The target is heterogeneous nuclear ribonucleoprotein L-like isoform X2 from Dendronephthya gigantea, or possibly one domain of it: MYSLKKESNPIPNPLHDTPPSRVIHCRAVADGTKETDLIGVLQPFGKITYVALLPKIRQALVEFEDIDSAVALVRFAQGNPIVLLGRQMYVNFSKSQEIKRLLNTKISIPAPRSLKSPNI

The starting binder is a nanobody, numbered sequentially rather than by an antibody scheme: QVQLQESGGGLVQAGGSLRLSCAASGSISSFSTMGWYRQAPGKQRELVAVIGKGGPVYADSVKGRFTISRDNAKNTVYLQMDSLRPEDTAVYYCNALRVGGGIEDYWGQGTQVTVSS

A model of the two together, with the target as the first chain:
Amino acid sequence: MYSLKKESNPIPNPLHDTPPSRVIHCRAVADGTKETDLIGVLQPFGKITYVALLPKIRQALVEFEDIDSAVALVRFAQGNPIVLLGRQMYVNFSKSQEIKRLLNTKISIPAPRSLKSPNI
Amino acid sequence: QVQLQESGGGLVQAGGSLRLSCAASGSISSFSTMGWYRQAPGKQRELVAVIGKGGPVYADSVKGRFTISRDNAKNTVYLQMDSLRPEDTAVYYCNALRVGGGIEDYWGQGTQVTVSS
Repeated sequence: MYSLKKESNPIPNPLHDTPPSRVIHCRAVADGTKETDLIGVLQPFGKITYVALLPKIRQALVEFEDIDSAVALVRFAQGNPIVLLGRQMYVNFSKSQEIKRLLNTKISIPAPRSLKSPNI
Repeated sequence: QVQLQESGGGLVQAGGSLRLSCAASGSISSFSTMGWYRQAPGKQRELVAVIGKGGPVYADSVKGRFTISRDNAKNTVYLQMDSLRPEDTAVYYCNALRVGGGIEDYWGQGTQVTVSS
């Protein structure tokens, strides 16, 4: 068994620096990214229940249904870049203060279609 | 407190197959993820595959060739390695991660895989 020491390590483990969360903070989101692009690269890790895309600051918040899915994503990203539209996107667990700041700049999500006819 | 023990490594010709096993000393159903990493001489340890509740996810270099799976009844995780290449030569490490009050990160001792041309 090996636990990472608290002293500096040449390969930092972000799981020690930020508490696990169901919410993932994405940085360096490629210009032109749509919500569906983001879901497409992250959905293999588990069910996504919320997306807030913040294109002006090239960031996003993505919430997984299960914290274990978010943990799997962050663990995977430590050794394997997450590439979206040809650019590396950086992911980590979201912190409470970052969620609050980012939500204050949130772009309105279009209202879902009504339960009426599919002709619209 | 959890011990992980890898087995199934060895020497194989390019194009061949191996199946690695990782037996845990306790229940594996409580882990957030289990996975396989590898380290070639002079290189950093890299992720090969991870399996969590959302299913398996693979490094690009092994997609379509490797399959991770787990058997909760046997407390064992597997890595089926097909179409092996010389660049797959490395020590393969089993990893398990539990999220509780904090992060509990467990590693095995490693098993050597050598793929000859």

The site is largely helical. The target offers nonpolar surface at L15, P20, V71 and A72, aromatic rings at F45 and F76, acidic groups at D66 and D68, and a positive charge at R75. The starting binder meets the acids with K53, and R75 with Y37, N95 and D105. All structures and binding effects here are computed estimates that await experimental confirmation.

Round 1 tries S32D+T33I+A59P+I103R. Binder S32 hydrogen-bonds to target D68, T33 rests on target V71 and A72, A59 grazes target F76, and I103 covers target L15 and P20. Predicted affinity falls sharply. No reliable pose emerges; an acid beside target D68 and a charge on nonpolar surface are both plausible causes.

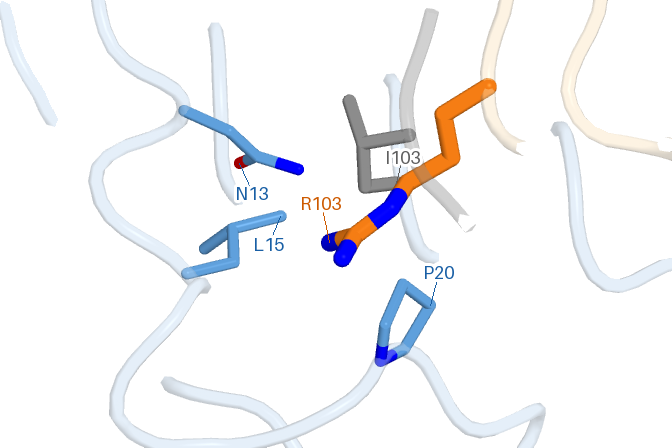
I103R near target N13, L15 and P20, with the old side chain gray, the new one orange and target residues blue. Only one of the repeated predictions is pictured each time, with dashes for its possible hydrogen bonds; the description keeps to bonds found in a majority of the models.

Round 2 makes T33S+V57L, where binder T33 touches target V71 and A72, and V57 lies against target F45 and F76. According to the prediction, the variant binds far worse than the incumbent, still the starting design. It cannot be placed confidently, perhaps because two nonpolar contacts are reshaped at once.

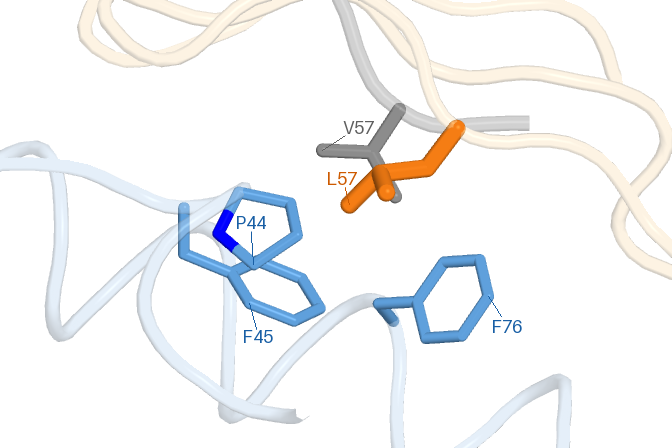
V57L beside target P44, F45 and F76.

Round 3 tests D105N, at the CDR3 aspartate that forms a salt bridge with target R75. Computed affinity is greatly diminished versus the incumbent, and no dependable pose remains. Asparagine keeps the size but drops the charge, so the ion pair appears to be an anchor.

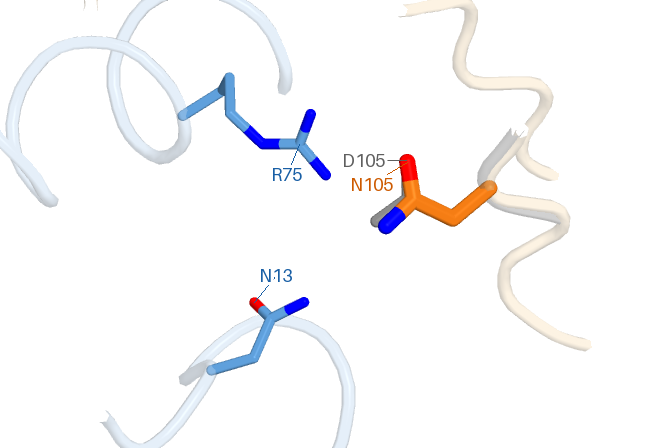
D105N laid onto the earlier pose, with target N13 and R75.

Consider round 4, Y58R+Y106H. Binder Y58 only brushes target F76, and Y106 has no lasting contact. Modelled binding stays about the same. Although the pose shifts, the replacements are equally peripheral, which probably explains the tolerance.

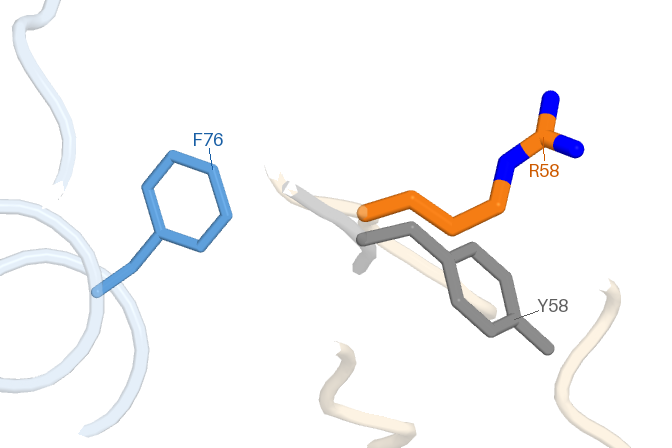
Y58R beside target F76.

Round 5 brings G54K+I103L. Binder G54 skims target P44, F45, G46 and S69, while I103 covers target L15 and P20. The pair leaves predicted affinity roughly as is. In a shifted pose, K54 lies on target F45 and G46, and L103 additionally reaches target V71 and F93. The extra contact brings no evident gain.

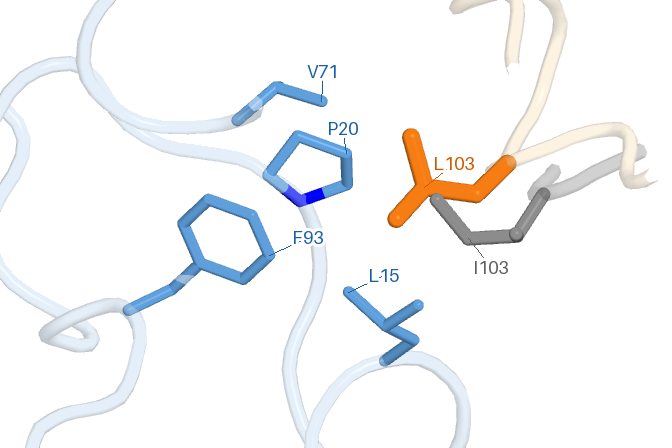
I103L among target L15, P20, V71 and F93.

Round 6, G54E+I103M, replaces the same lightly touching glycine and packed isoleucine. The variant is predicted to bind worse than the incumbent. E54 meets target G46, M103 only grazes target P20 and R75, and the shifted binder loses the hydrogen bond from its Y37 to target R75. Looser packing and that lost bond may both contribute.

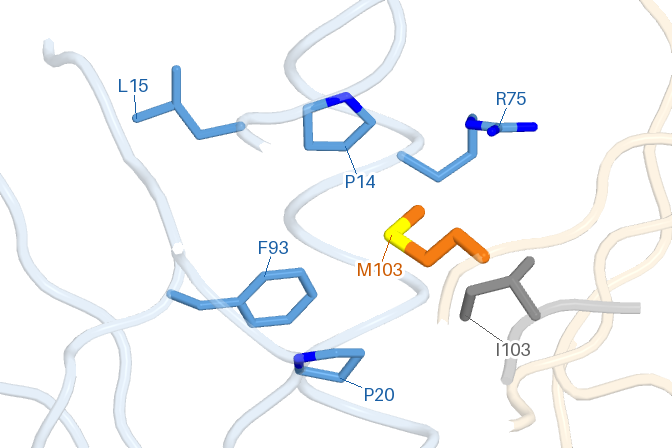
I103M with target P14, L15, P20, R75 and F93.

Round 7 makes T33L, at the CDR1 threonine resting on target V71 and A72. Computed affinity improves, and the variant becomes the incumbent. The pose adjusts so that L33 lies against target A72 and R75, while binder K53 packs against target D66. Leucine's longer, nonpolar side chain probably fits this helix face better.

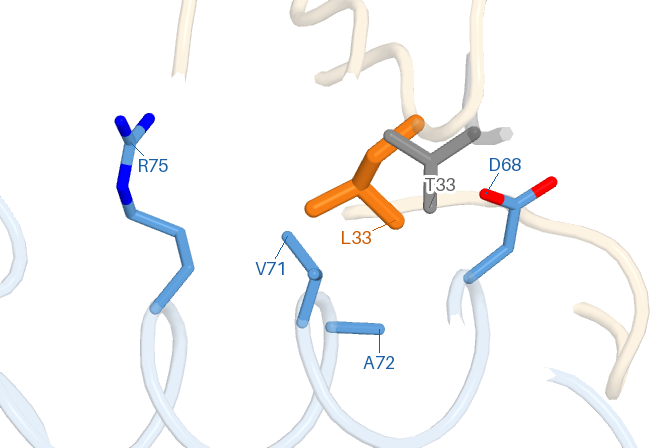
T33L with target D68, V71, A72 and R75.

Take round 8, N95L+V99E, where binder N95 hydrogen-bonds to target R75 and V99 now touches target V71. Modelled binding worsens greatly, with no trustworthy pose. Removing a polar partner of the arginine could be responsible, as could bringing an acid onto nonpolar surface near target D68.

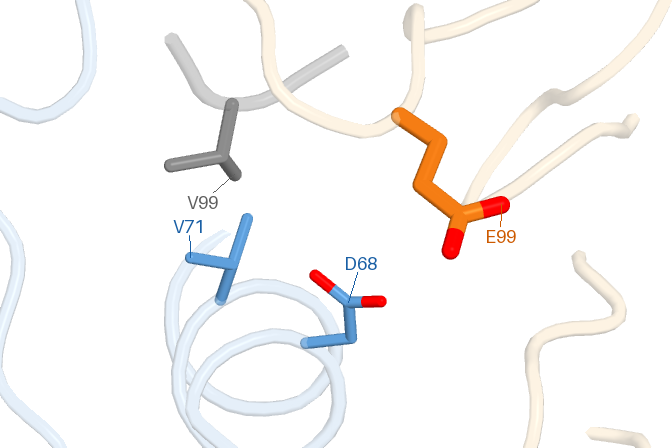
V99E laid onto the earlier pose, with target D68 and V71.

Round 9 tries L33I+D105G. Binder L33 contacts target A72 and R75, and D105 pairs with that same arginine. Predicted affinity weakens severely, and the binder finds no clear placement. Losing the salt bridge could suffice, as round 3 suggests, so isoleucine's share is unknown.

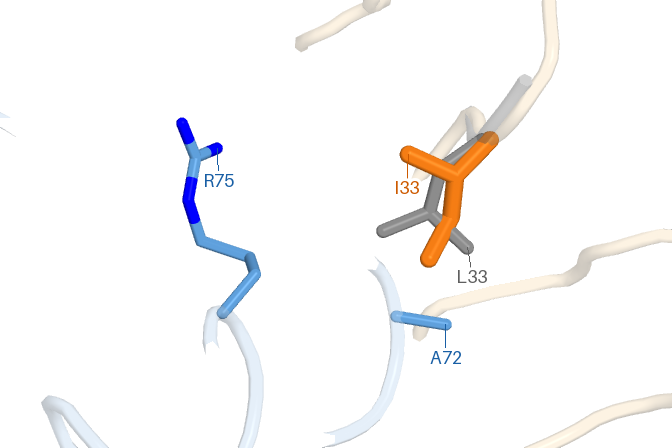
L33I laid onto the earlier pose, with target A72 and R75.

Round 10 combines S32Y+L33Y+Y58D+D105N. Binder S32 bonds to target D68, L33 and D105 engage target R75, and Y58 brushes target F76. According to the prediction, binding is far worse than the incumbent's. The binder sits differently: Y32 hydrogen-bonds to the target backbone at V41, Y33 does so at P81 and V83, and D58 and N105 make no steady contact. The new bonds apparently cannot replace the original anchors.

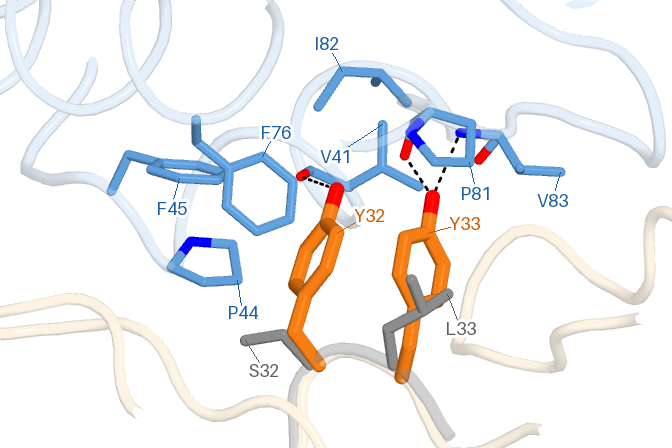
S32Y+L33Y, with the old binder laid onto the new pose, near target V41, F45, F76, P81 and V83.

Round 11 introduces S32N+G54N+G55A+A59V. Binder S32 bonds to target D68, G54 skims target P44 to G46, G55 has no stable partner, and A59 grazes target F76 and N80. Expected affinity improves over the incumbent, and all four changes are carried forward. In a shifted pose, N32 keeps the bond to target D68, N54 gains one to target S69, and V59 meets target F76. Binder L33 moves from target R75 toward D68 and V71. The added contacts may help, but no single change can be credited.

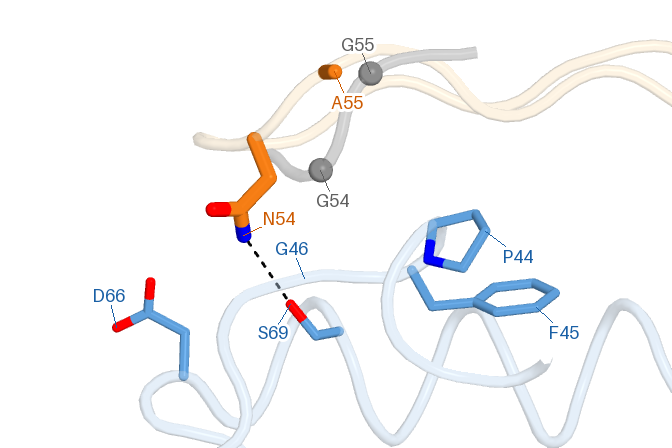
G54N+G55A with target P44, F45, G46, D66 and S69.

Consider round 12, N95G+G102F. Binder N95 now only grazes target R75, as G102 does target P20. Modelled binding is much poorer. The pose shifts, G95 has no steady contact, and F102 still scarcely reaches target P20. These small differences do not explain so large a loss.

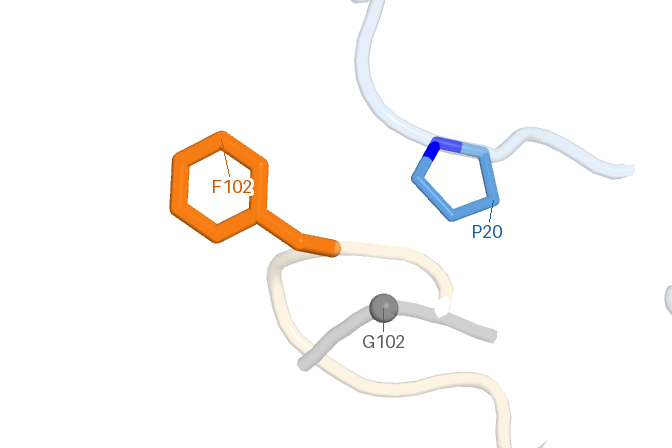
G102F beside target P20.

Round 13 makes L33V+L97R. Binder L33 spans target D68, V71 and A72, and L97 also rests on target V71. Predicted affinity drops steeply, leaving no reliable pose. Valine may be too short, and arginine may suit neither the nonpolar surface nor nearby target R75.

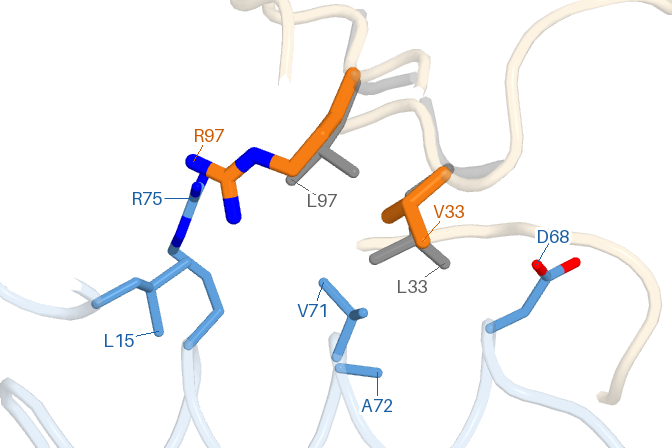
L33V+L97R laid onto the earlier pose, with target L15, D68, V71, A72 and R75.

Round 14 tests V99R, at the CDR3 valine lying on target P20. The variant is computed to bind far worse than the incumbent. Yet R99 contacts target P20 and I67 and forms a salt bridge with target D68. The pose shifts, suggesting that accommodating a long, charged side chain costs more than the ion pair returns.

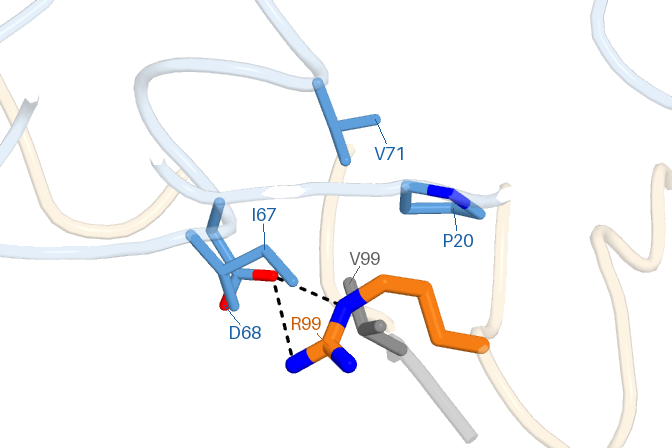
V99R with target P20, I67, D68 and V71.

Round 15 tries L33T+G101N, where binder L33 covers target D68, V71 and A72, and G101 skims target P20. Expected affinity is greatly diminished, and no convincing pose appears. Restoring threonine plausibly undoes the gain of round 7, though losing a flexible loop glycine may also matter.

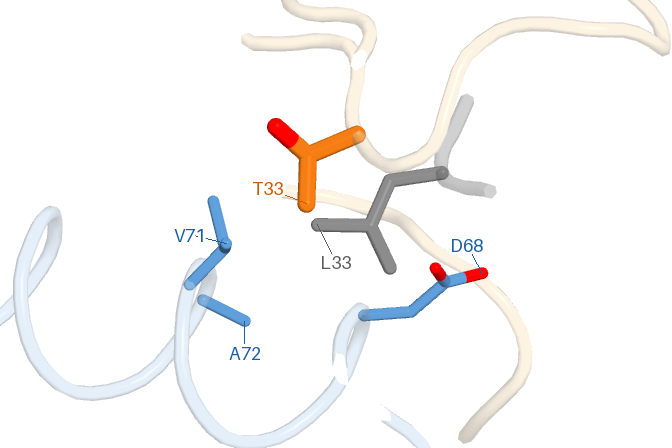
L33T with target D68, V71 and A72.

Take round 16, N95W+G102L+I103L+D105Y. Binder N95 grazes target R75 and D105 pairs with it, while G102 brushes target P20 and I103 packs against target P20 and V71. Modelled binding worsens greatly, without a credible pose. Bulky aromatics in place of the arginine's polar neighbours are the likeliest cause, since I103L is tolerated in round 5.

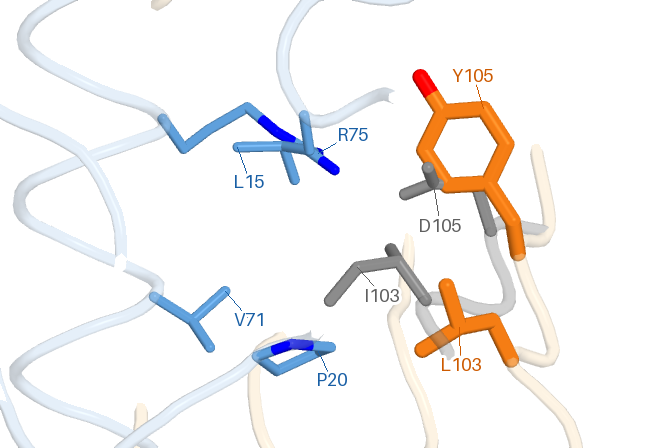
I103L+D105Y laid onto the earlier pose, with target L15, P20, V71 and R75.

Round 17 makes G52S+P56E in CDR2, where binder G52 lightly touches target D68 and P56 has no steady contact. Predicted affinity improves, and both changes are kept. Neither new residue adds contact itself. However, binder K53 gains a salt bridge to target D68, N54 a hydrogen bond to target D66, and L33 trades target D68 for R75, while V59 leaves target F76. The benefit is probably indirect, through the loop's conformation.

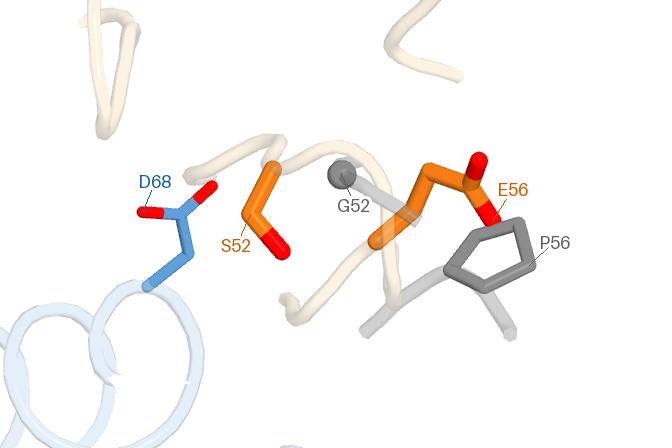
G52S+P56E with target D68.

The best design carries S32N+T33L+G52S+G54N+G55A+P56E+A59V. It has a confidently modelled interface and is predicted to bind far better than the start: QVQLQESGGGLVQAGGSLRLSCAASGSISSFNLMGWYRQAPGKQRELVAVISKNAEVYVDSVKGRFTISRDNAKNTVYLQMDSLRPEDTAVYYCNALRVGGGIEDYWGQGTQVTVSS

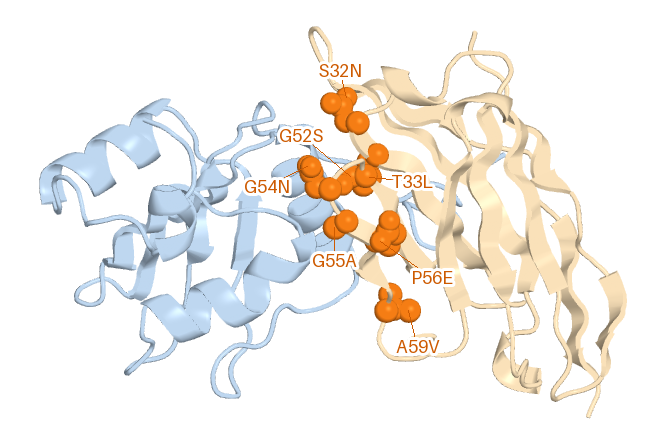
The whole final complex, target pale blue and binder pale orange, with side chains that differ from the start as orange spheres.

The predictions favor a binder that holds target R75 with an acid at position 105, supported by hydrogen bonds from Y37 and N95. They favor binder K53 and the neutral polar N32 and N54 facing target D66, D68 and S69. At binder position 33, leucine is preferred to threonine against target V71, A72 and R75; other residues there appear only in losing combinations. Aliphatic side chains supply most remaining packing: binder L47, A55 and V57 on the patch formed by target F45 and F76, and binder L97, V99 and I103 across target V71 and P20. Binder positions 58 and 106 seem more permissive. The predictions disfavor neutralizing binder D105 or putting arginine at 99 and, less certainly, replacing N95 or adding charge at 97 or 103.